# Designing a Binder Against a Secretion System C-Terminal Sorting Domain Protein

## The starting design and how it sits

The target is a secretion system C-terminal sorting domain-containing protein from Nonlabens. The binder is a minibinder, a small protein of 63 residues. Every structure here is modelled, and each verdict on binding is calculated from the modelled interface, not measured at the bench.

Target sequence: MKILILSFLLGVMGFSSNAIPLEQPTTVHFQLVQKPEKMTLLANPIKDGTLKLSFEHVRSESVNVVIINSLGKRVFESKRSLNNQTQVFDVSSLASGIYFLRVNTDQSNFVKKLIVQ

Starting binder sequence: SAKEKFFEMLKQLPPDGQAYFLSMYEFAKSWFNNYAGPLSEEDEEEFFDTLIAFLKEYEKARQ

Backbone model:
Amino acid sequence: MKILILSFLLGVMGFSSNAIPLEQPTTVHFQLVQKPEKMTLLANPIKDGTLKLSFEHVRSESVNVVIINSLGKRVFESKRSLNNQTQVFDVSSLASGIYFLRVNTDQSNFVKKLIVQ
Amino acid sequence: SAKEKFFEMLKQLPPDGQAYFLSMYEFAKSWFNNYAGPLSEEDEEEFFDTLIAFLKEYEKARQ
Repeated sequence: MKILILSFLLGVMGFSSNAIPLEQPTTVHFQLVQKPEKMTLLANPIKDGTLKLSFEHVRSESVNVVIINSLGKRVFESKRSLNNQTQVFDVSSLASGIYFLRVNTDQSNFVKKLIVQ
Repeated sequence: SAKEKFFEMLKQLPPDGQAYFLSMYEFAKSWFNNYAGPLSEEDEEEFFDTLIAFLKEYEKARQ
């Protein structure tokens, strides 16, 4: 019987003393925060074994890229620092076909249909 | 929607094909949800479009 699992969370309330005055927005502060991260898959289908991803409004420091084939097998995995808006990966080892492209950052999760020719 | 289309096509497969694609759907869904959080509506459509593409390749191969 796993009744004790819920008691673990009761200690969280101690942070209510964090009564920092709400910063009164003079104008612009909260408008700059709300753009979601965006990823675009460039050059799909891939014809030269090169996966190109474009990122916009990115606040994350890194990205993890995973490619899954039609059998559910992970056939590519790479983690990279997001230094530039465009990230390029060598996927020339992939056979022609259709794949899941999973791309996740610290804040976002993206899925695209990847076509390799 | 691509989700509705996928499940409609799934129902038309033989039982072992249905079991295979259900397990692939559950594996992929669980794997995506374990990372950064839920997919956007646009990416969820891409997810099901990709499953549909796999299903079409499966049907083609078994003929």

The binder lays its second helix, its third helix and the loop between them against the target. The surface it covers is made of target strands, around Ile98 to Arg102 and Ser108 to Lys113, and nearby loops, including Asn69 to Gly72.

At the centre is a greasy patch. Binder residues Phe47, Thr50, Leu51 and Phe54, all on helix 3, pack against target Phe100. Trp31, at the end of helix 2, covers target Val66, Ile68 and Arg102. In the loop, binder Leu39 rests on target Asn109 and Val111.

Polar contacts frame that patch. Binder Asp43 forms a salt bridge with target Lys112, Glu46 hydrogen-bonds to the backbone of target Lys113, and Tyr20 does the same with the backbone of target Ser70.

Each design below changes one or more binder residues in the best design so far. Try to call the result before reading the solution.

## Phe54Tyr

Problem: What is the likely effect of Phe54Tyr? Binder Phe54, on helix 3, packs against target Asn69, Ser70, Ile98, Tyr99 and Phe100. Tyrosine keeps the aromatic ring and adds a hydroxyl.

Solution: Likely a loss in binding, and a large one by prediction. The model finds no placement of the variant it can trust, so the new contacts are unknown. The old contacts do not explain so steep a drop from so small a change. The starting design remains the best so far.

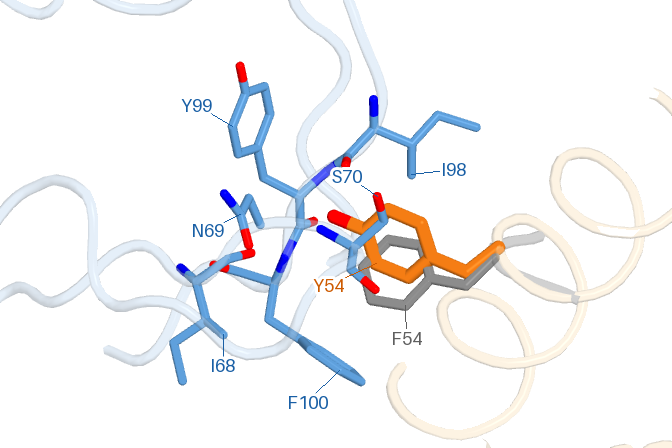
Phe54Tyr laid onto the earlier design's pose, with the old side chain in gray, the new one in orange and target residues Ile68, Asn69, Ser70, Ile98, Tyr99 and Phe100 in blue. Each close-up shows one of several predicted models, with close polar atoms joined by dashes; a bond that most other predictions lack is treated as absent in the text.

## Tyr20Leu

Problem: Should I expect Tyr20Leu to boost binding? Binder Tyr20, on helix 2, hydrogen-bonds through its side chain to the backbone of target Ser70. Leucine is greasy and has no polar group.

Solution: No, expect a decline; predicted binding is worse. The variant's pose is too uncertain to read contacts from. A likely reason is that leucine cannot replace the lost hydrogen bond. Tyr20 stays.

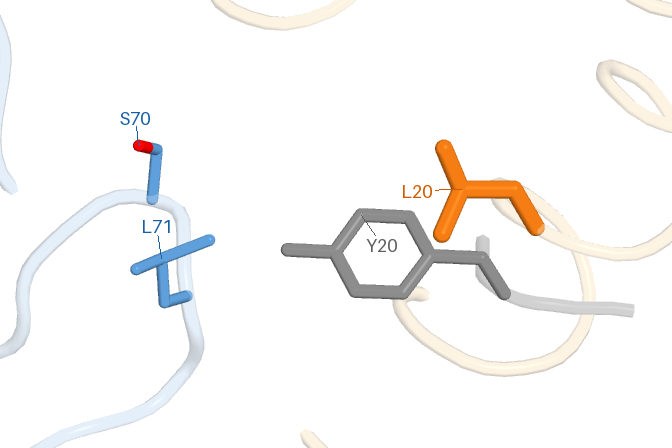
Tyr20Leu, with target residues Ser70 and Leu71.

## Asp43Ile

Problem: Give me a call on Asp43Ile: keep, cut, or indifferent? Binder Asp43, near the start of helix 3, packs on target Phe110 and Val111, hydrogen-bonds to the backbone of Val111 and forms a salt bridge with Lys112. Isoleucine is greasy and uncharged.

Solution: Cut; predicted binding worsens by a wide margin. The modelling gives no reliable view of how Ile43 would sit. The probable cost is the negative charge, since isoleucine has nothing to pair with the positive target Lys112. Asp43 stays.

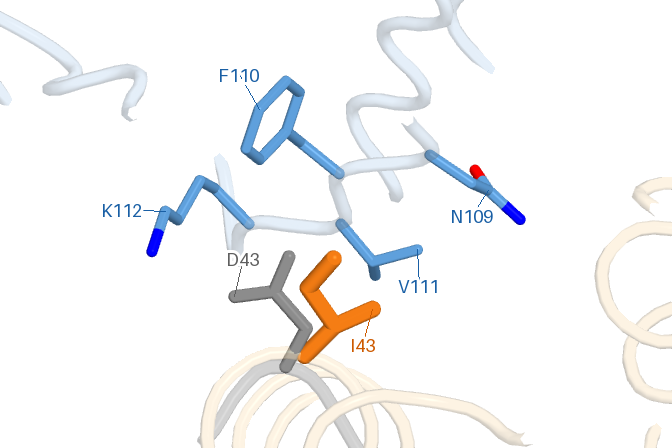
Asp43Ile laid onto the earlier design's pose, with target residues Asn109, Phe110, Val111 and Lys112.

## Glu46Leu

Problem: Predict the direction in which Glu46Leu shifts affinity for the target. Binder Glu46, on helix 3, packs on target Lys112 and hydrogen-bonds to the backbone of target Lys113. Leucine is close in size but carries no charge.

Solution: Downward; predicted affinity drops a long way. No dependable pose emerges, so any contacts of Leu46 are unknown. Leucine gives up the hydrogen bond, but whether that accounts for so large a fall cannot be told from the contacts. Glu46 stays.

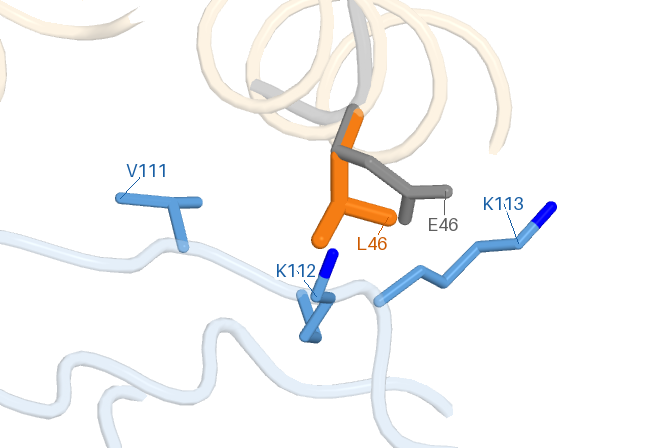
Glu46Leu laid onto the earlier design's pose, with target residues Val111, Lys112 and Lys113.

## Asn33Arg + Glu42Leu + Leu51Arg

Problem: What is the likely effect of Asn33Arg + Glu42Leu + Leu51Arg? In the best design so far, binder Asn33, in the loop, has no steady contact with the target. Glu42, at the start of helix 3, only grazes target Lys112. Leu51, further along that helix, packs on target Phe100.

Solution: Likely a loss in binding, predicted to be large. The model cannot place this variant with confidence. One plausible contributor is Arg51, which sets a positive charge against the greasy ring of target Phe100, but three mutations arrive together and none can be singled out. All three are dropped.

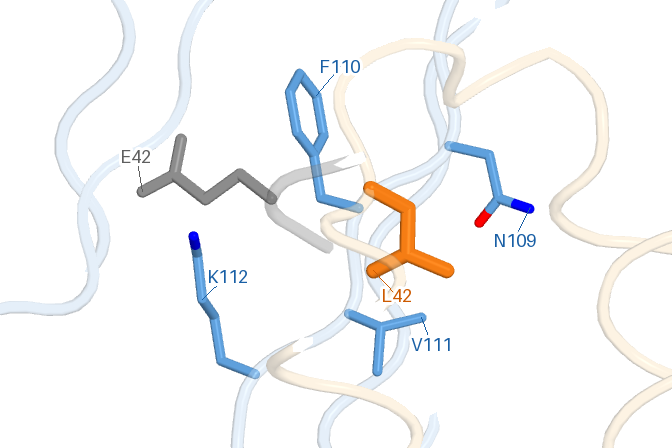
Glu42Leu laid onto the earlier design's pose, with target residues Asn109, Phe110, Val111 and Lys112.

## Leu51Glu

Problem: Should I expect Leu51Glu to boost binding? Here binder Leu51, which packs on target Phe100, changes alone, and this time to a negatively charged residue.

Solution: No, expect a steep decline in predicted binding. Again there is no trustworthy pose. A charged side chain is likely a poor partner for the ring of target Phe100, where leucine offers a greasy one. Because this mutation stands alone, the predicted loss belongs to position 51. Leu51 stays.

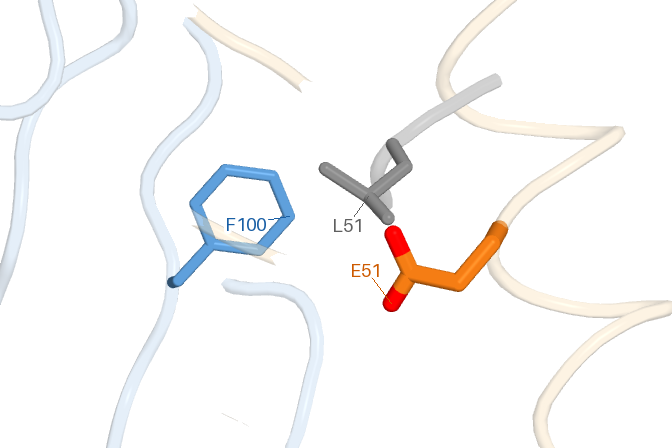
Leu51Glu, with target residue Phe100.

## Thr50Ile

Problem: Give me a call on Thr50Ile: keep, cut, or indifferent? Binder Thr50, on helix 3, packs on target Phe100 and Lys113. Isoleucine is somewhat larger, and greasy where threonine has a hydroxyl.

Solution: Cut; binding is predicted to worsen greatly. The variant's position on the target is left unresolved. The known contacts do not explain this result, since a greasier side chain might have been expected to suit target Phe100. Thr50 stays.

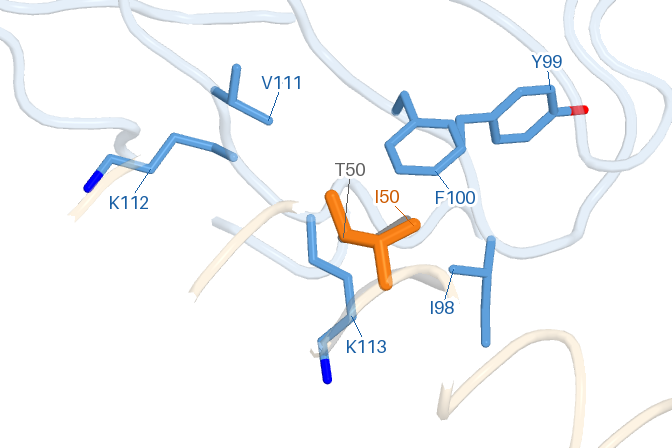
Thr50Ile, with target residues Ile98, Tyr99, Phe100, Val111, Lys112 and Lys113.

## Phe47His + Leu51Arg + Glu57Asp

Problem: Predict the direction in which Phe47His + Leu51Arg + Glu57Asp shifts affinity for the target. Binder Phe47 and Leu51 both pack on target Phe100. Binder Glu57, later on helix 3, makes only slight contact with target Ser70 and Ile98.

Solution: Sharply downward, by prediction. The new side chains cannot be assigned contacts, as the pose is unreliable. The likely problem is that two greasy partners of target Phe100 become polar at once, though the trio does not show how much each change costs. None is carried forward.

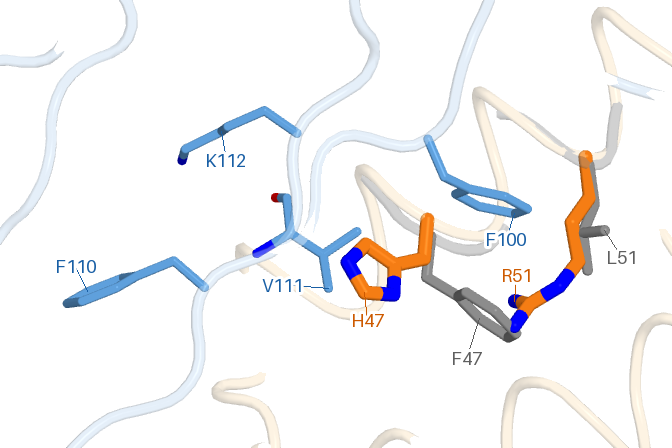
Phe47His and Leu51Arg laid onto the earlier design's pose, with target residues Phe100, Phe110, Val111 and Lys112.

## Asn34Pro

Problem: What is the likely effect of Asn34Pro? Binder Asn34 lies in the loop between helices 2 and 3 and has no steady contact with the target. Proline is a rigid residue that restricts the backbone.

Solution: Likely a gain in binding, and a large one by prediction. Pro34 itself still makes no steady contact, but its neighbours do new things. Binder Asn33 now hydrogen-bonds through its side chain to the backbone of target Thr105, and through its own backbone to target Asn109. Trp31 gains packing on target Phe100. In exchange, binder Phe32 and Tyr35 let go of target Arg102, and Tyr35 also leaves Asn104. Proline may help by holding the loop in a favourable shape. Asn34Pro is carried forward, and this is now the best design so far.

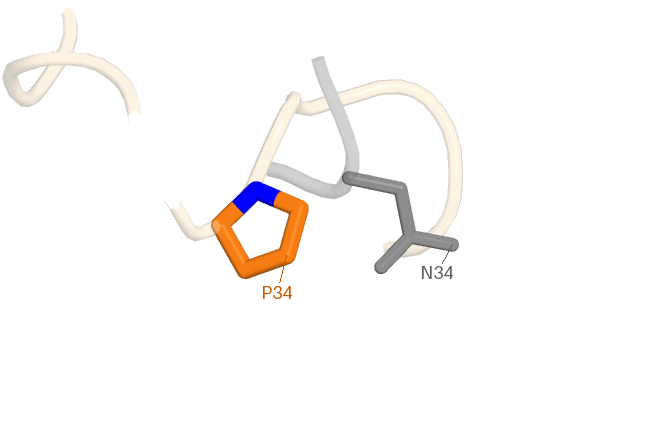
Asn34Pro, with the old binder laid onto the new pose and no target residue close enough to be drawn.

## Phe54Tyr revisited

Problem: Should I expect Phe54Tyr to boost binding now that Pro34 is in place? Binder Phe54 still packs on target Asn69, Ser70, Ile98, Tyr99 and Phe100.

Solution: No, expect no real change in predicted binding. This time the pose is clear. Tyr54 packs on target Ser70, Ile98 and Phe100 and hydrogen-bonds to the backbones of Ser70 and Ile98, while contact with Asn69 and Tyr99 goes. The new polar contacts may roughly offset the lost packing. With nothing gained, Phe54 stays.

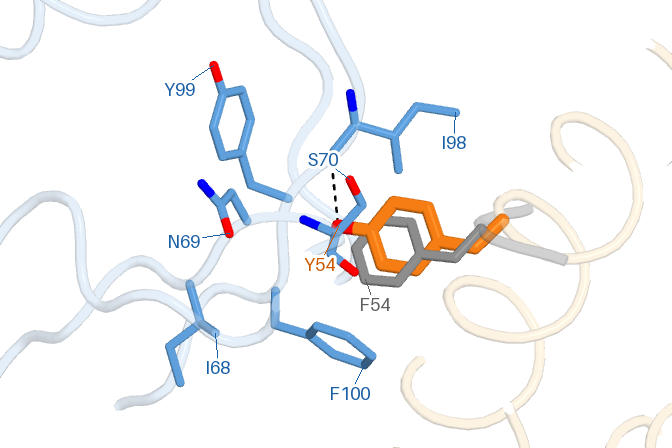
Phe54Tyr, with target residues Ile68, Asn69, Ser70, Ile98, Tyr99 and Phe100.

## Lys56Glu

Problem: Give me a call on Lys56Glu: keep, cut, or indifferent? Binder Lys56, on helix 3, has no steady contact with the target. The mutation reverses its charge.

Solution: Indifferent; predicted binding is flat. Glu56 makes no steady contact either, which fits a position that takes little part in the interface. Lys56 stays.

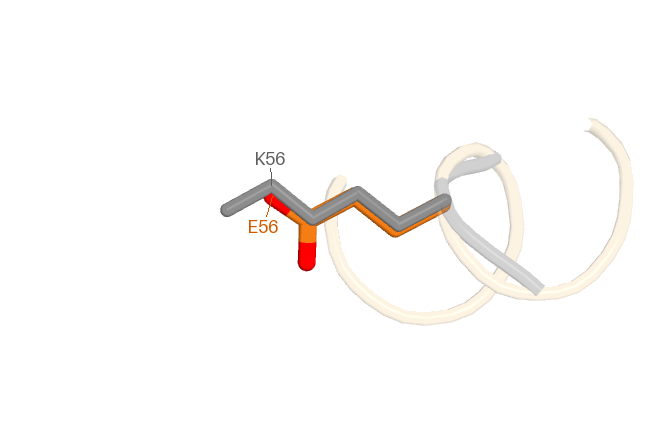
Lys56Glu, with no target residue close enough to be drawn.

## Asp43Glu + Glu46Lys + Glu57Tyr

Problem: Predict the direction in which Asp43Glu + Glu46Lys + Glu57Tyr shifts affinity for the target. Binder Asp43 hydrogen-bonds to the backbone of target Val111 and pairs with Lys112. Glu46 packs on target Lys112 and hydrogen-bonds to the backbone of Lys113. Glu57 brushes target Ser70 and Ile98.

Solution: Downward; affinity is predicted to fall heavily. The model does not commit to a pose. Lys46 probably hurts by bringing a positive charge near target Lys112 and Lys113, but the three changes cannot be separated. All are dropped.

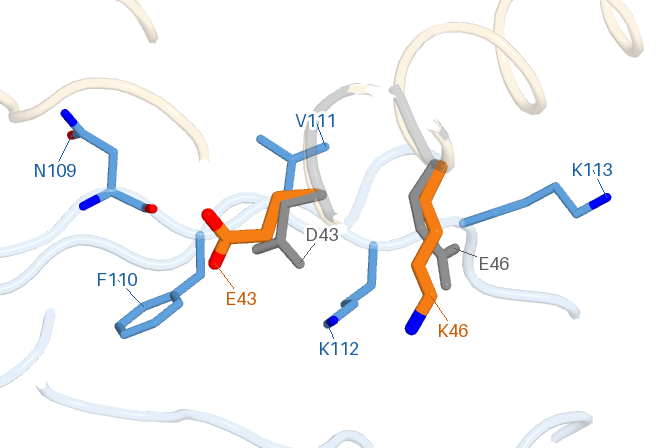
Asp43Glu and Glu46Lys laid onto the earlier design's pose, with target residues Asn109, Phe110, Val111, Lys112 and Lys113.

## Phe27Asn + Glu46Ala + Ala53Ser

Problem: What is the likely effect of Phe27Asn + Glu46Ala + Ala53Ser? Binder Phe27, on helix 2, has only a marginal contact with target Gly72. Glu46 packs on target Lys112 and hydrogen-bonds to the backbone of Lys113. Ala53, on helix 3, packs on target Ile98.

Solution: Likely a gain in binding, according to the prediction. Asn27 has no steady contact. Ala46 still packs on target Lys112 but loses the hydrogen bond. Ser53 keeps its packing on target Ile98 and adds a hydrogen bond to Lys113, and binder Asp43 now packs on target Val111 and Lys112. The serine's new bond may contribute, though the credit cannot be divided among the three. All three are carried forward alongside Pro34, giving a new best design so far.

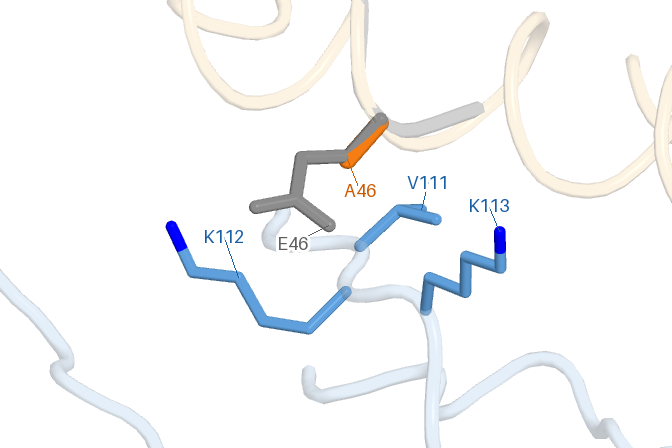
Glu46Ala, with target residues Val111, Lys112 and Lys113.

## Leu39Ala

Problem: Should I expect Leu39Ala to boost binding? Binder Leu39, in the loop before helix 3, packs on target Asn109, Phe110 and Val111. Alanine is much smaller.

Solution: No, expect a decline in predicted binding. Ala39 keeps only a faint contact with target Asn109. Nearby, binder Glu42 loses its salt bridge with target Lys112, and Asp43 no longer packs on that lysine. The short side chain probably leaves too much greasy surface uncovered. Leu39 stays.

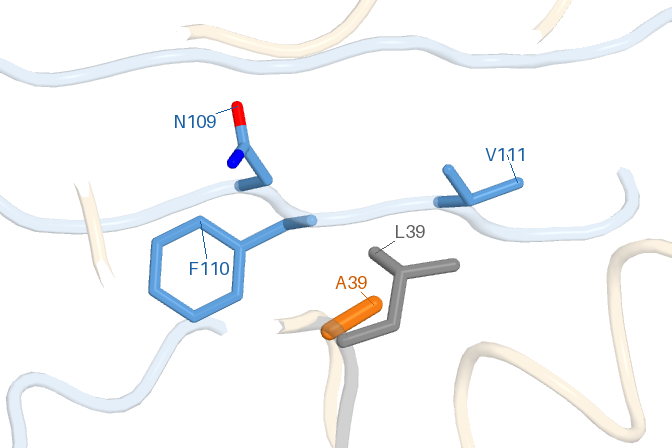
Leu39Ala, with target residues Asn109, Phe110 and Val111.

## Tyr25Glu + Asp43Asn + Phe54Tyr

Problem: Give me a call on Tyr25Glu + Asp43Asn + Phe54Tyr: keep, cut, or indifferent? Binder Tyr25, on helix 2, has no steady target contact. Asp43 packs on target Val111 and Lys112, hydrogen-bonds to the backbone of Val111 and pairs with Lys112. Phe54 packs on target Asn69, Ser70, Ile98, Tyr99 and Phe100.

Solution: Cut; predicted binding worsens severely. The whole binder shifts. Asn43 hydrogen-bonds to the backbones of target Asn109 and Val111, but the salt bridge is gone. Tyr54 hydrogen-bonds to the backbones of target Ser70 and Ile98, while Tyr20 loses its bond to Ser70 and Trp31 its packing on Phe100 and Arg102. The missing charge at position 43 is a likely factor, but not one this trio can isolate. All three are dropped.

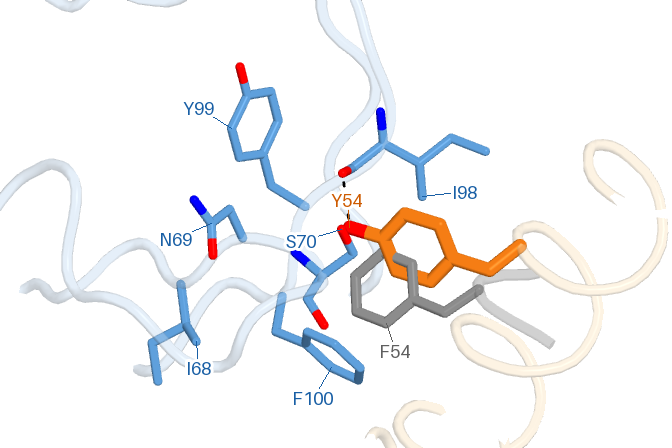
Phe54Tyr, with target residues Ile68, Asn69, Ser70, Ile98, Tyr99 and Phe100.

## Asn33Glu + Leu39Val + Glu42Met

Problem: Predict the direction in which Asn33Glu + Leu39Val + Glu42Met shifts affinity for the target. Binder Asn33 hydrogen-bonds through its side chain to the backbones of target Thr105 and Asp106, and through its backbone to Asn109. Leu39 packs on target Asn109, Phe110 and Val111. Glu42 forms a salt bridge with target Lys112.

Solution: Downward; affinity is predicted to drop far. The pose shifts, Glu33 and Val39 have no steady contact, and Met42 only skims target Lys112. Binder Ala36 and Gly37 also lose their contacts with target Gln107. Uncharged methionine cannot replace the salt bridge, which probably adds to the loss, but the separate costs are unknown. None is carried forward.

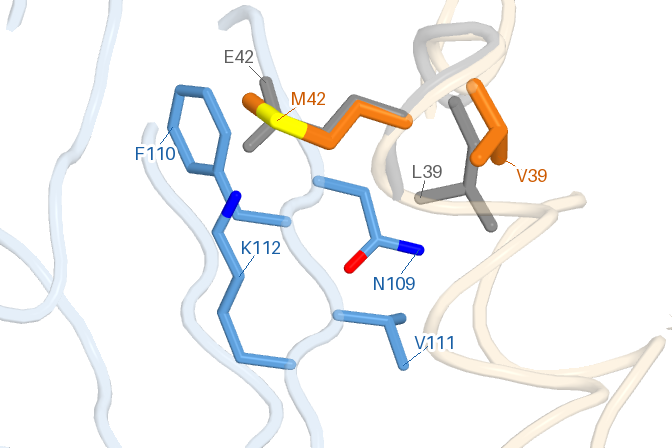
Leu39Val and Glu42Met, with target residues Asn109, Phe110, Val111 and Lys112.

## The best design overall

The best design combines Asn34Pro + Phe27Asn + Glu46Ala + Ala53Ser. Its predicted binding is far better than that of the starting design, and its modelled interface is confident.

Final binder sequence: SAKEKFFEMLKQLPPDGQAYFLSMYENAKSWFNPYAGPLSEEDEEAFFDTLISFLKEYEKARQ

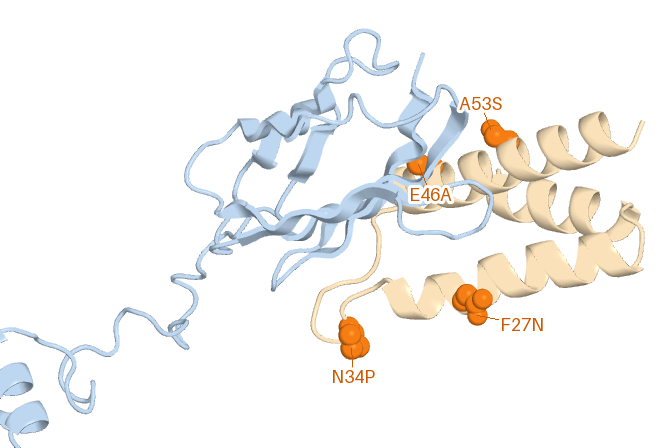
The whole final complex, with the target in pale blue, the binder in pale orange and the side chains that differ from the start as orange spheres.

## What this target wants from a binder

The predictions favor a greasy core facing target Phe100, built from binder Trp31, Phe47, Leu51 and Phe54. Position 51 gives the clearest warning: glutamate alone is predicted to cost a great deal, and arginine appears only in losing combinations. Position 54 wants an aromatic ring. Phenylalanine is the safer choice, as tyrosine is neutral in one setting and costly in another. Thr50 is best left alone, though the reason is unclear.

Along the edge, position 39 needs a side chain as full as leucine to cover target Asn109, Phe110 and Val111. Target Lys112 calls for negative charge, above all aspartate at position 43, with Glu42 as probable support. Position 46 is less settled: leucine alone is predicted to hurt, lysine sits in a losing trio, and alanine sits in a winning one.

Hydrogen bonds to the target's backbone also matter, with Tyr20 reaching Ser70 and Asn33 reaching Thr105 and Asp106. Finally, a residue need not touch the target to count: Pro34 brings a large predicted gain from within the loop, while a charge reversal at position 56 changes little.